# A nanobody across the strand and helices of a putative pre-16S rRNA nuclease

## The surface under the binder

The surface the binder covers is built around an exposed strand rich in aromatic residues. A helix carrying both positive and negative charge flanks it on one side, and a second helix with an acidic stretch flanks it on the other. It belongs to a putative pre-16S rRNA nuclease from a Planctomycetota bacterium, and the sequence shown may be one domain of the protein. The binder is a nanobody, numbered here sequentially along the chain rather than by an antibody scheme.

Target sequence: MGKLLGLDHGDKRFGIALSDAGKVIATPRRVVEGVAALWDAIGALVEEEDIEAIVLGLPLNMDGSEGPRARKVIEFSRELEKRTGLQVYFWDERLSSFEAESALSEAGVHGHKRKSKVDMVAAQIILQGYLNDLNEEPPVTQG

Starting binder sequence: EVQLVESGGGVVQPGGSLRLSCVASRINFRLKYVAWYRQTPGNQRDWLATILDSDATVYADSVKGRFTVSRDNAKNTVYLQMNSLRPEDTALYYCRDDLYGYWGQGTLVTVSS

A model of the two together, with the target as the first chain:
């Protein structure tokens, strides 16, 4: 029973969150700059944390249509699968950045540290949303 | 346990068309994010297309313009319309649920004279 890795794909930065082994709670973990550094970070986490799959945020427009970067993120997800050997699952992130910004403003986090925290919190919100849905949906009830 | 089920494969001549279907084995399992892949012996599965819960679609360059993904929410079914088929499209075709990682068993498409 492994952990899930939540990933927030930005232009230059990637927010990372991890679940517990029971797949109930997401915790922000780190921000990584650049794709090369991302591969190194994921490799280390897979070895250290028993990661079984990756949950990747999908940047849709608020109306549910393809966001400005949704195509790139989907294409990136297929490369991520090839490189890691892990399955990649999508989670709709339409509200995650807004929720992260709101949470940090309420906590009084400002300045340069805010950017890094926004990315980590966005990754946490993405992963937590996925975990909540996973635990609420009983799609495997035996008939 | 949820399984996806593909159907609609068969033998067609070059230039022909086929429509594949993807359904879930459980009536309560809504197909939201679905990807289509294909696989030839000895190779990794190749991603072809993805349809999102919004019905937005993304295609691999190799099939863009020839394949179309669509959905019928009333039937909880996702389709892959394949036109202008070529012998190199011969493969086992899979649908996959991108939320929970469920795969189908695949449906065989053979494009041959």
């Amino acid at each position: 029973m492994g952990k899930l890795l939540g990933l927030d794909h930005g232009d230059k930065r990637f927010g990372i969150a991890l679940s517990d082994a029971g797949k109930v709670i997401a915790t922000p973990r780190r921000v990584v700059e650049g794709v090369a550094a991302l591969w190194d970070a994921i490799g280390a986490l897979v070895e250290e944390e028993d990661i079984e799959a990756i949950v990747l945020g999908l940047p849709l427009n608020m109306d549910g249509s393809e966001g400005p970067r949704a195509r790139k993120v989907i294409e990136f997800s297929r490369e991520l699968e090839k490189r890691t050997g892990l399955q990649v699952y999508f989670w709709d992130e339409r509200l995650s950045s807004f929720e992260a910004e709101s949470a940090l403003s309420e906590a009084g986090v400002h300045g340069h540290k805010r950017k890094s925290k926004v990315d980590m919190v966005a990754a946490q919100i993405i992963l937590q949303g996925y975990l909540n849905d996973l635990n609420e949906e009983p799609p495997v009830t035996q008939g | 346990e949820v399984q996806l089920v593909e159907s609609g494969g068969g033998v067609v001549q070059p230039g022909g068309s086929l429509r594949l279907s993807c359904v879930a084995s459980r009536i309560n399992f809504r197909l939201k994010y679905v990807a289509w892949y294909r696989q030839t012996p000895g190779n990794q599965r190749d991603w072809l297309a993805t349809i999102l819960d919004s019905d937005a679609t993304v295609y691999a360059d190799s099939v863009k313009g020839r394949f179309t993904v669509s959905r019928d929410n009333a039937k909880n079914t996702v389709y892959l319309q394949m036109n202008s088929l070529r012998p190199e499209d011969t493969a086992l075709y899979y649908c996959r649920d991108d939320l929970y990682g469920y795969w189908g068993q695949g449906t065989l498409v053979t494009v041959s004279s």

In the starting model, the binder's CDR3 runs along the target strand. Arg96 pairs with the target's Glu81, and Asp98 pairs with the target's Arg78. CDR2 covers Leu58, Leu60, Gly64 and Glu66, while Tyr100 reaches the second helix at Asp133 and Leu134. The structures and binding effects described here are all computed, not measured, and any of them could be wrong.

## CDR1 and CDR3 along the central strand

The first round combines Tyr33Arg + Thr50Val + Asp98Leu. Tyr33, in CDR1, only grazes the target's Leu58, Phe90 and Asp92. Thr50, in CDR2, hydrogen-bonds to Arg78. Asp98, in CDR3, forms a salt bridge with Arg78, packs against Phe90 and pairs with that residue backbone to backbone. Against the parent sequence, this triple variant likely loses on binding, by a wide margin, so the parent sequence stays as it was. The variant has no dependable bound model, so its new contacts can't be read. One plausible contributor is Asp98Leu, which removes the negative charge facing Arg78, but the three mutations can't be separated.

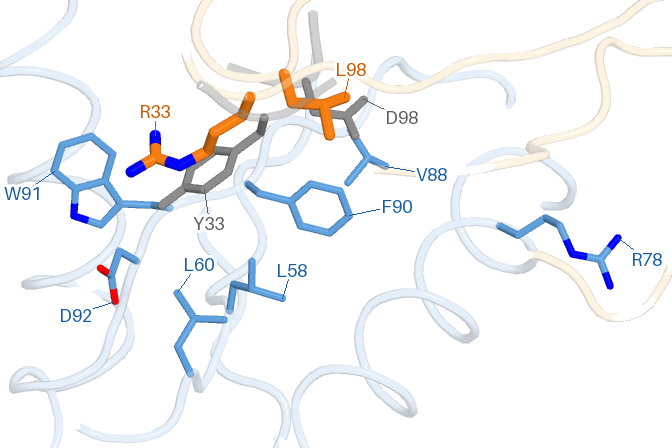
Close-up of Tyr33Arg and Asp98Leu, with the old side chains gray, the new ones orange and target residues including Arg78, Phe90 and Trp91 blue. Only one of the repeated predictions is pictured each time, with dashes for its possible hydrogen bonds; the text follows the consensus of the predictions, so the two can differ.

The next round pairs Tyr33Gln + Asp55Gly. Tyr33 still makes only its faint contacts, and Asp55, in CDR2, has no lasting contact with the target. The variant Tyr33Gln + Asp55Gly is annotated, by prediction, as affinity-enhancing, and it becomes the new parent sequence. Gln33 now hydrogen-bonds to the backbone of Phe90, a role that suits a polar, uncharged side chain beside a strand. The whole binder also shifts. Lys32 gains a salt bridge with Glu137, Phe29 packs against Val140 and Trp47 moves onto Phe90, while Tyr37 and Thr50 lose their hydrogen bonds to Arg78. Gly55 touches nothing steadily, so the contacts don't reveal its share.

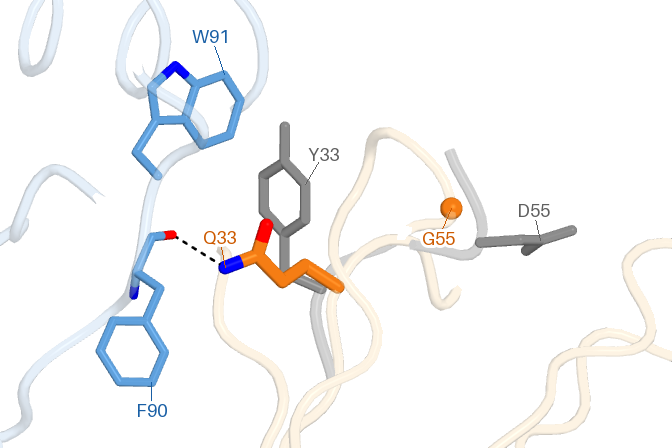
Close-up of Tyr33Gln and Asp55Gly near the target's Phe90 and Trp91, with the old binder laid onto the new pose.

## The acidic stretch near Asp133

This round brings in Asn28Ser + Asp53Ser + Tyr100His. Asn28, in CDR1, brushes Val140. Asp53, in CDR2, packs on Trp91 but sits near the target's Asp133, which has the same charge. Tyr100 packs against Leu134 and hydrogen-bonds to the backbone of Glu137. If the binder takes on these three mutations, its engagement with the target will likely be enhanced, and they are carried forward. Ser53 now hydrogen-bonds to Asp133, so relief of the charge repulsion there is a reasonable inference. Neither Ser28 nor His100 holds a steady contact in this model. The pose shifts again: Lys32 trades its salt bridges with Asp133 and Glu137 for a hydrogen bond to the backbone of Asp133, and Trp47 returns to Arg78. The gain belongs to the set, not to any one member.

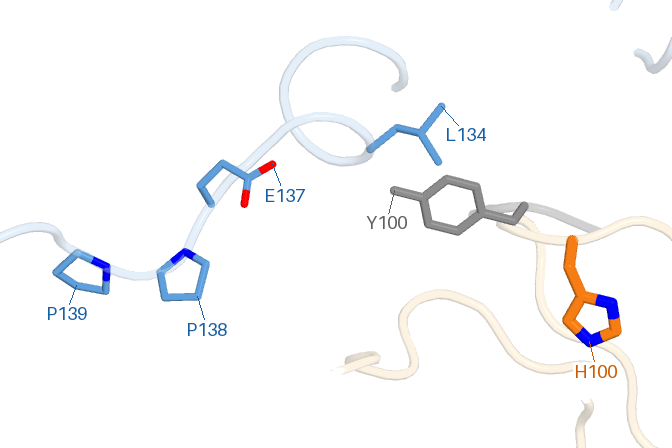
Close-up of Tyr100His beside the target's Leu134, Glu137, Pro138 and Pro139.

The following round tests Gln33Ile + Ser53Leu. Gln33 packs on Tyr89 and Phe90 and hydrogen-bonds to the backbone of Phe90, while Ser53 hydrogen-bonds to Asp133. Benchmarked against the parent sequence, the Gln33Ile + Ser53Leu variant ranks far lower for predicted binding, and it is set aside. No reliable pose emerges for it. Both replacements have purely hydrocarbon side chains, which can't make the hydrogen bonds they displace, and that probably hurts.

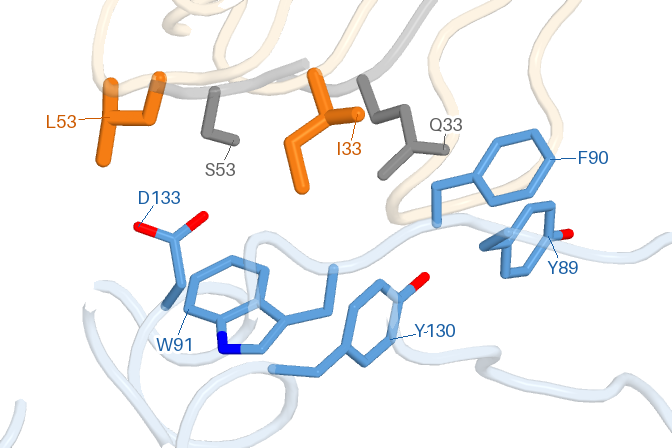
Close-up of Gln33Ile and Ser53Leu among the target's Tyr89, Phe90, Trp91, Tyr130 and Asp133.

## The nonpolar patch under CDR2

Attention turns to Phe29Arg + Val58Ile. Phe29, in CDR1, has no steady partner in the current model. The binder's Val58, in CDR2, packs against the target's Leu58, Ile74 and Phe90. Against the parent sequence, Phe29Arg + Val58Ile likely wins on binding, and both mutations are kept. Ile58 holds all three of the old contacts and adds Glu66, consistent with a slightly larger nonpolar side chain filling the patch better. Arg29 has no steady contact of its own, though its positive charge might still favor this acidic neighborhood. Elsewhere, Lys32 forms salt bridges with Asp133 and Glu136, and Ser53 packs on Trp91. How much each mutation contributes stays open.

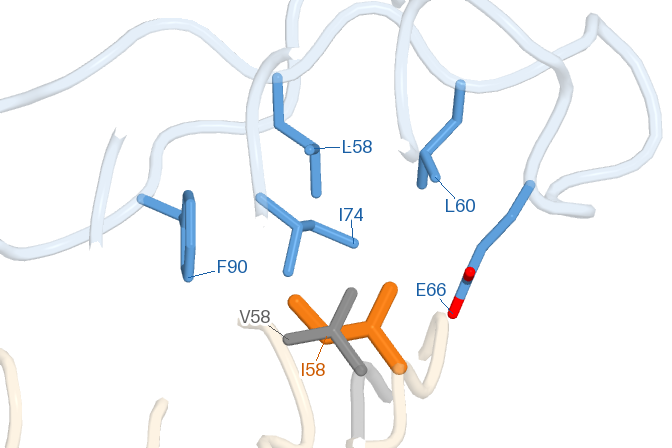
Close-up of Val58Ile with the target's Leu58, Leu60, Glu66, Ile74 and Phe90.

## CDR1 and CDR3 at the strand again

Here the change is Gln33Arg + Asp98Tyr. Gln33 hydrogen-bonds to the backbone of Phe90. Asp98 packs on Tyr89, and its own backbone hydrogen-bonds to Tyr130. The variant Gln33Arg + Asp98Tyr is annotated, by prediction, as strongly affinity-lowering, so the parent sequence doesn't change. The model doesn't settle on a trustworthy arrangement. Both new side chains are considerably larger than the old ones, and crowding at the strand is a possible cause.

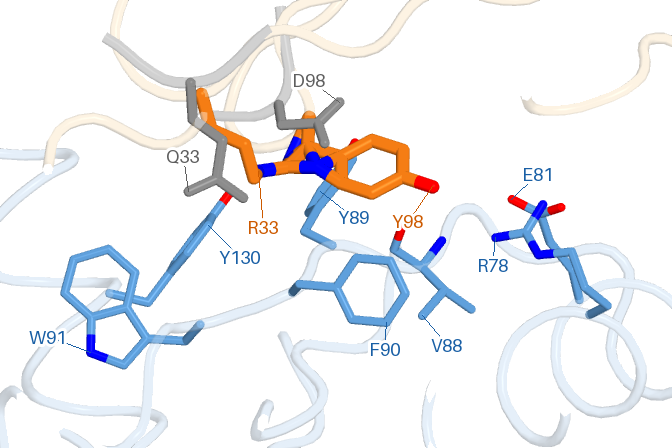
Close-up of Gln33Arg and Asp98Tyr near the target's Arg78, Tyr89, Phe90 and Tyr130, with the variant laid onto the earlier design's pose.

Another round tries Gln33Tyr + His100Tyr, which restores the starting residue at both positions. Gln33 keeps its hydrogen bond to the backbone of Phe90, and His100 now packs on Leu134. If the binder takes on Gln33Tyr + His100Tyr, its engagement with the target will likely be badly impaired, and the mutations are dropped. No firm pose is available to show why. Loss of glutamine's hydrogen bond to the strand may contribute, since the original Tyr33 made only faint contacts.

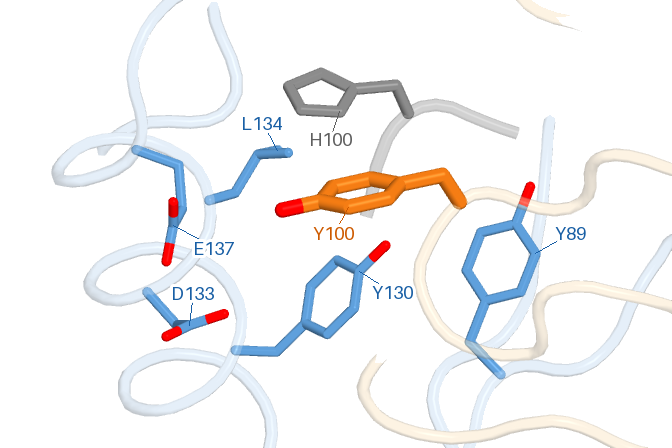
Close-up of His100Tyr among the target's Tyr89, Tyr130, Asp133, Leu134 and Glu137.

## Between CDR1, CDR2 and the second helix

Next comes Lys32Ile + Ser53Val + Tyr59Arg. Lys32 forms salt bridges with Asp133 and Glu136 and hydrogen-bonds to the backbone of Asp133. Ser53 packs on Trp91 and hydrogen-bonds to Asp133. Tyr59, in CDR2, uses its backbone to hydrogen-bond to Glu66. Benchmarked against the parent sequence, this variant ranks far lower for predicted binding and goes no further. Ile32 packs on Asp133 and Leu134, Val53 on Trp91 and Asp133, and Arg59 only skims Glu66. In a shifted pose, Arg30 picks up salt bridges with Asp133 and Glu136, but Tyr37 loses its hydrogen bond to Glu81. The likely weakness is uncharged, nonpolar Ile32 facing two acids.

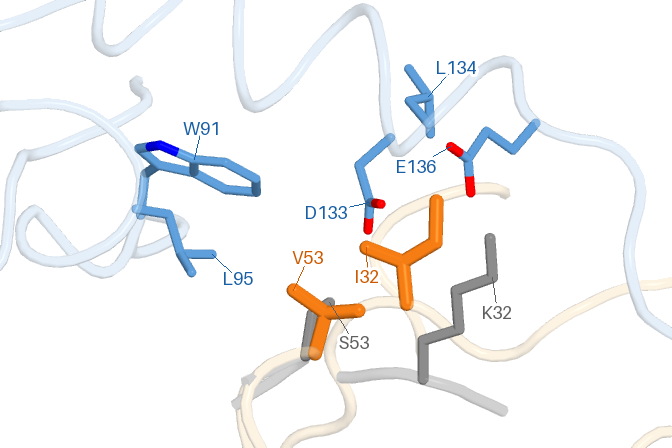
Close-up of Lys32Ile and Ser53Val near the target's Trp91, Leu95, Asp133, Leu134 and Glu136.

Moving to CDR3, the round combines Asp98Leu + Leu99Val. Asp98 packs on Tyr89 and makes its backbone hydrogen bond to Tyr130. Leu99 also hydrogen-bonds to Tyr130 through its backbone, and packs on Tyr130, Asp133 and Leu134. Against the parent sequence, Asp98Leu + Leu99Val likely loses on binding, and heavily, leaving the parent sequence in place. Leu98 packs on Gln87 and Tyr89, while Val99 turns to Tyr89 for both its packing and its backbone hydrogen bond. With the pose shifted, Lys32 loses both salt bridges. The smaller valine may anchor the second helix less well, though Asp98Leu could matter as much.

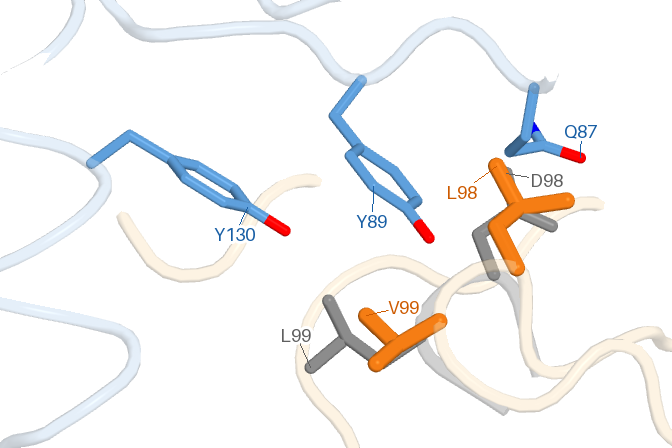
Close-up of Asp98Leu and Leu99Val with the target's Gln87, Tyr89 and Tyr130, the old binder laid onto the new pose.

The pair Arg30Leu + Ser53Asp follows. Arg30, in CDR1, has no steady contact, while Ser53 packs on Trp91 and hydrogen-bonds to Asp133. The variant Arg30Leu + Ser53Asp is annotated, by prediction, as sharply affinity-lowering, and the parent sequence carries on without it. Its bound arrangement can't be modelled with confidence. Ser53Asp puts a negative charge back near Asp133, so repulsion is a fair suspicion.

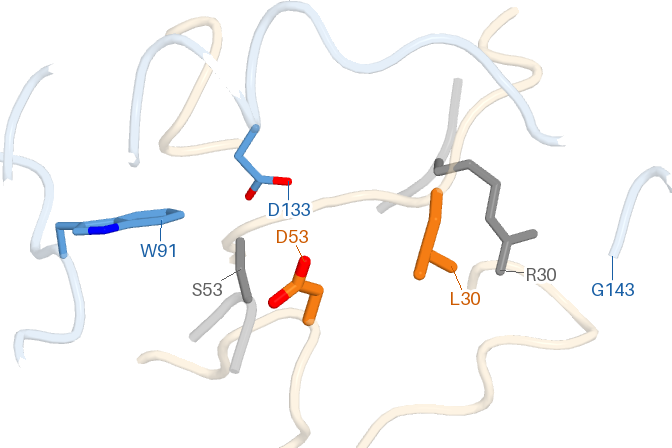
Close-up of Arg30Leu and Ser53Asp near the target's Trp91, Asp133 and Gly143, with the variant laid onto the earlier design's pose.

A further round makes Ser53Asn + Ile58Gly + Leu99Tyr. Ser53 has the same two contacts as before. Ile58 packs on Leu58, Glu66, Ile74 and Phe90, and Leu99 bridges Tyr130, Asp133 and Leu134. If the binder takes on all three, its engagement with the target will likely be severely impaired, and none is retained. The model gives no solid view of the new contacts. Glycine has no side chain to cover the nonpolar patch, which probably costs something, but the effects of Asn53 and Tyr99 remain hidden.

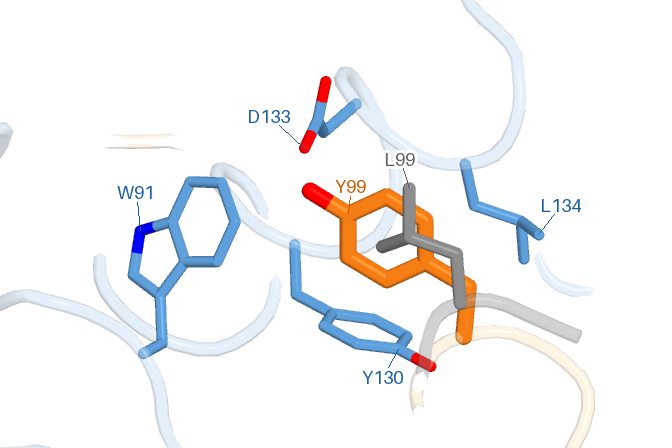
Close-up of Leu99Tyr near the target's Trp91, Tyr130, Asp133 and Leu134, with the variant laid onto the earlier design's pose.

## Arg96 and its neighbors

This round joins Lys32Tyr + Arg96Asp. Lys32 has its salt bridges with Asp133 and Glu136. Arg96, in CDR3, forms a salt bridge with Glu81, hydrogen-bonds to Gln87 and to the backbone of Val88, and packs on Gln87 and Tyr89. Benchmarked against the parent sequence, the Lys32Tyr + Arg96Asp variant ranks far lower for predicted binding, and the parent sequence holds. Asp96 keeps only a hydrogen bond to Gln87, and Tyr32 scarcely meets Asp133. Tyr37 also loses Glu81. Placing a negative charge near Glu81 is the likeliest problem, with the lost lysine a second candidate.

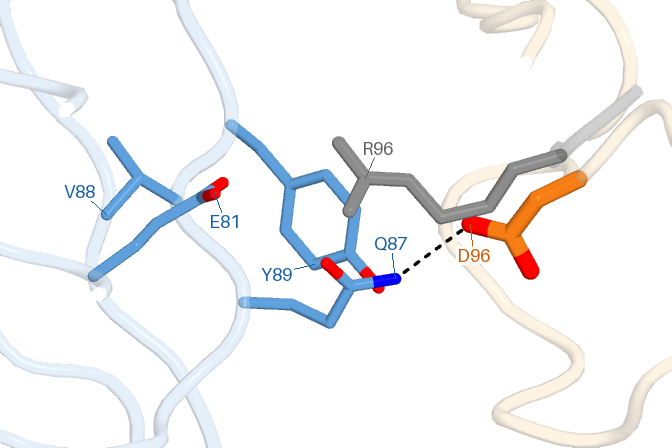
Close-up of Arg96Asp beside the target's Glu81, Gln87, Val88 and Tyr89.

Now the mutations are Ile58Lys + Leu99Arg + Gly101Ala. Ile58 and Leu99 make the packing contacts already described, and Gly101, in CDR3, lightly touches Gln87 and Tyr89. Against the parent sequence, this trio likely loses on binding by a large margin, so it isn't adopted. No convincing pose is found. Two charged side chains replace two nonpolar ones that pack on the target, which is a plausible reason. Gly101Ala can't be judged separately.

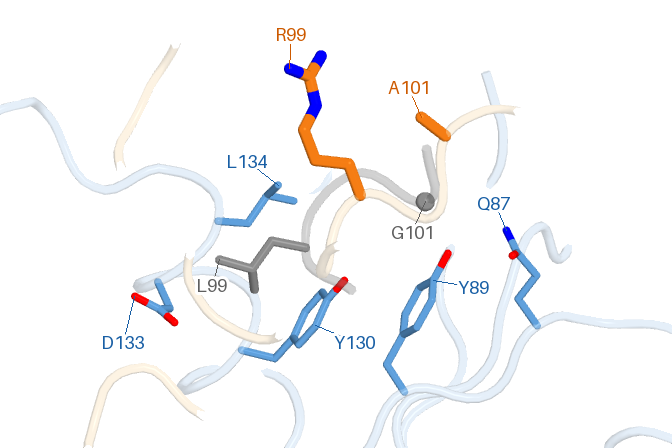
Close-up of Leu99Arg and Gly101Ala near the target's Gln87, Tyr89, Tyr130, Asp133 and Leu134, with the variant laid onto the earlier design's pose.

The next pair is Tyr59His + Arg96Tyr. Tyr59 offers its backbone hydrogen bond to Glu66, and Arg96 has the same network around Glu81, Gln87 and Val88. The variant Tyr59His + Arg96Tyr is annotated, by prediction, as markedly affinity-lowering, and the parent sequence remains. His59 preserves the backbone hydrogen bond. Tyr96 still packs on Gln87 and Tyr89 and hydrogen-bonds to Tyr89, but the salt bridge with Glu81 is gone, as expected for an uncharged side chain. That loss is the clearest candidate for the decline.

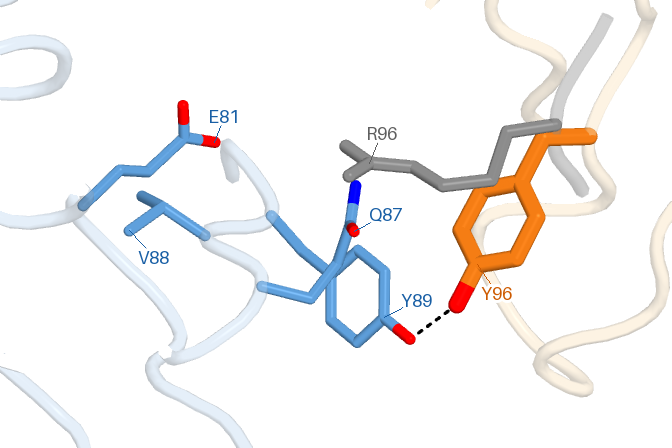
Close-up of Arg96Tyr beside the target's Glu81, Gln87, Val88 and Tyr89.

## Lys32 and Leu99 together

This round couples Lys32Arg + Leu99Phe. Lys32 pairs with Asp133 and Glu136, and Leu99 packs on Tyr130, Asp133 and Leu134 while its backbone hydrogen-bonds to Tyr130. If the binder takes on Lys32Arg + Leu99Phe, its engagement with the target will likely be preserved, at about the same level, so the parent sequence isn't replaced. Arg32 keeps the salt bridge with Asp133 and packs on Leu134, whereas Phe99 merely grazes Leu134. The pose shifts, with Arg29 reaching the backbone of Leu134 and Tyr37 losing Glu81. Retaining a positive charge at position 32 may help offset the weaker contacts elsewhere.

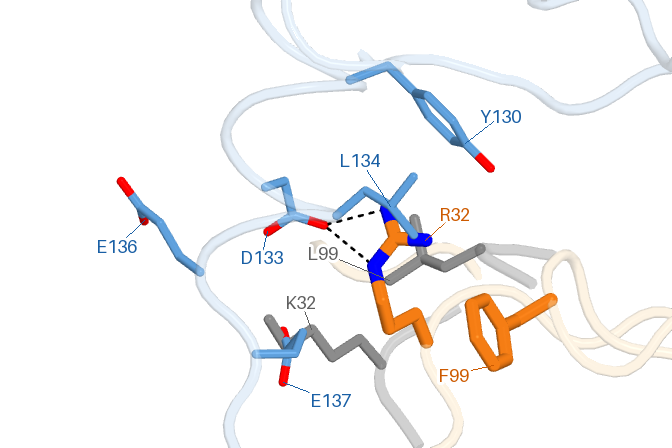
Close-up of Lys32Arg and Leu99Phe with the target's Tyr130, Asp133, Leu134, Glu136 and Glu137.

The best design overall is therefore the parent sequence that came out of the Phe29Arg + Val58Ile round. It differs from the start by Asn28Ser, Phe29Arg, Tyr33Gln, Asp53Ser, Asp55Gly, Val58Ile and Tyr100His, and it is predicted to bind far better than the starting design.

Final binder sequence: EVQLVESGGGVVQPGGSLRLSCVASRISRRLKQVAWYRQTPGNQRDWLATILSSGATIYADSVKGRFTVSRDNAKNTVYLQMNSLRPEDTALYYCRDDLHGYWGQGTLVTVSS

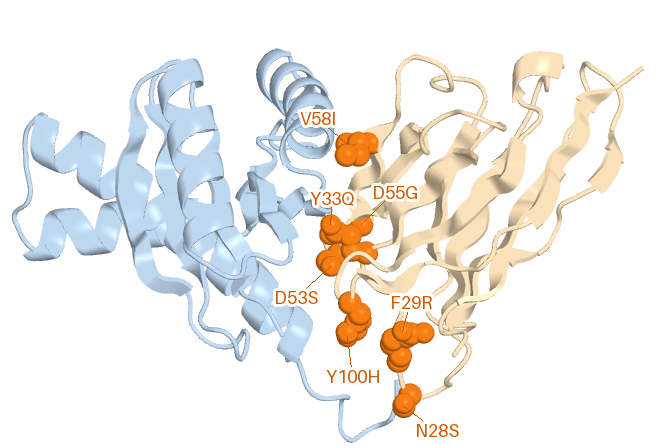
The whole final complex, with the target pale blue, the binder pale orange and the side chains that differ from the start shown as orange spheres.

## What this target wants from a binder

The predictions favor a binder that matches the target's charges at both edges and fits closely against the strand between them. At position 96, arginine suits Glu81, Gln87 and the backbone of Val88; the aspartate and tyrosine variants both fare much worse, though each has a partner mutation. At position 32, a positive charge suits Asp133 and Glu136. Arginine appears tolerable in place of lysine, while the variants with isoleucine or tyrosine decline.

Position 33 favors glutamine, which can hydrogen-bond to the backbone of Phe90. Every variant that puts arginine, isoleucine or tyrosine there does much worse, always in company. Position 53 favors small, polar serine beside Trp91 and Asp133. Aspartate risks repulsion, and leucine, valine and asparagine also appear only in losing combinations.

Position 58 wants a nonpolar side chain that fills the patch around Leu58, Ile74 and Phe90. Isoleucine looks suitable, while glycine and lysine are poor bets. At position 99, leucine packs well and phenylalanine may be tolerated, but the variants with valine, tyrosine or arginine lose. Aspartate is the safest choice at position 98, since both leucine and tyrosine appear only in losing sets. Histidine at position 100 is part of a favorable set, though its own value is unproven.

The main things to avoid are extra negative charge near Glu81 or Asp133, nonpolar replacements where the binder makes polar contacts, and charge or empty space over the nonpolar patch. Because every round changes more than one residue, these remain preferences of the models, and testing the mutations singly would sharpen them.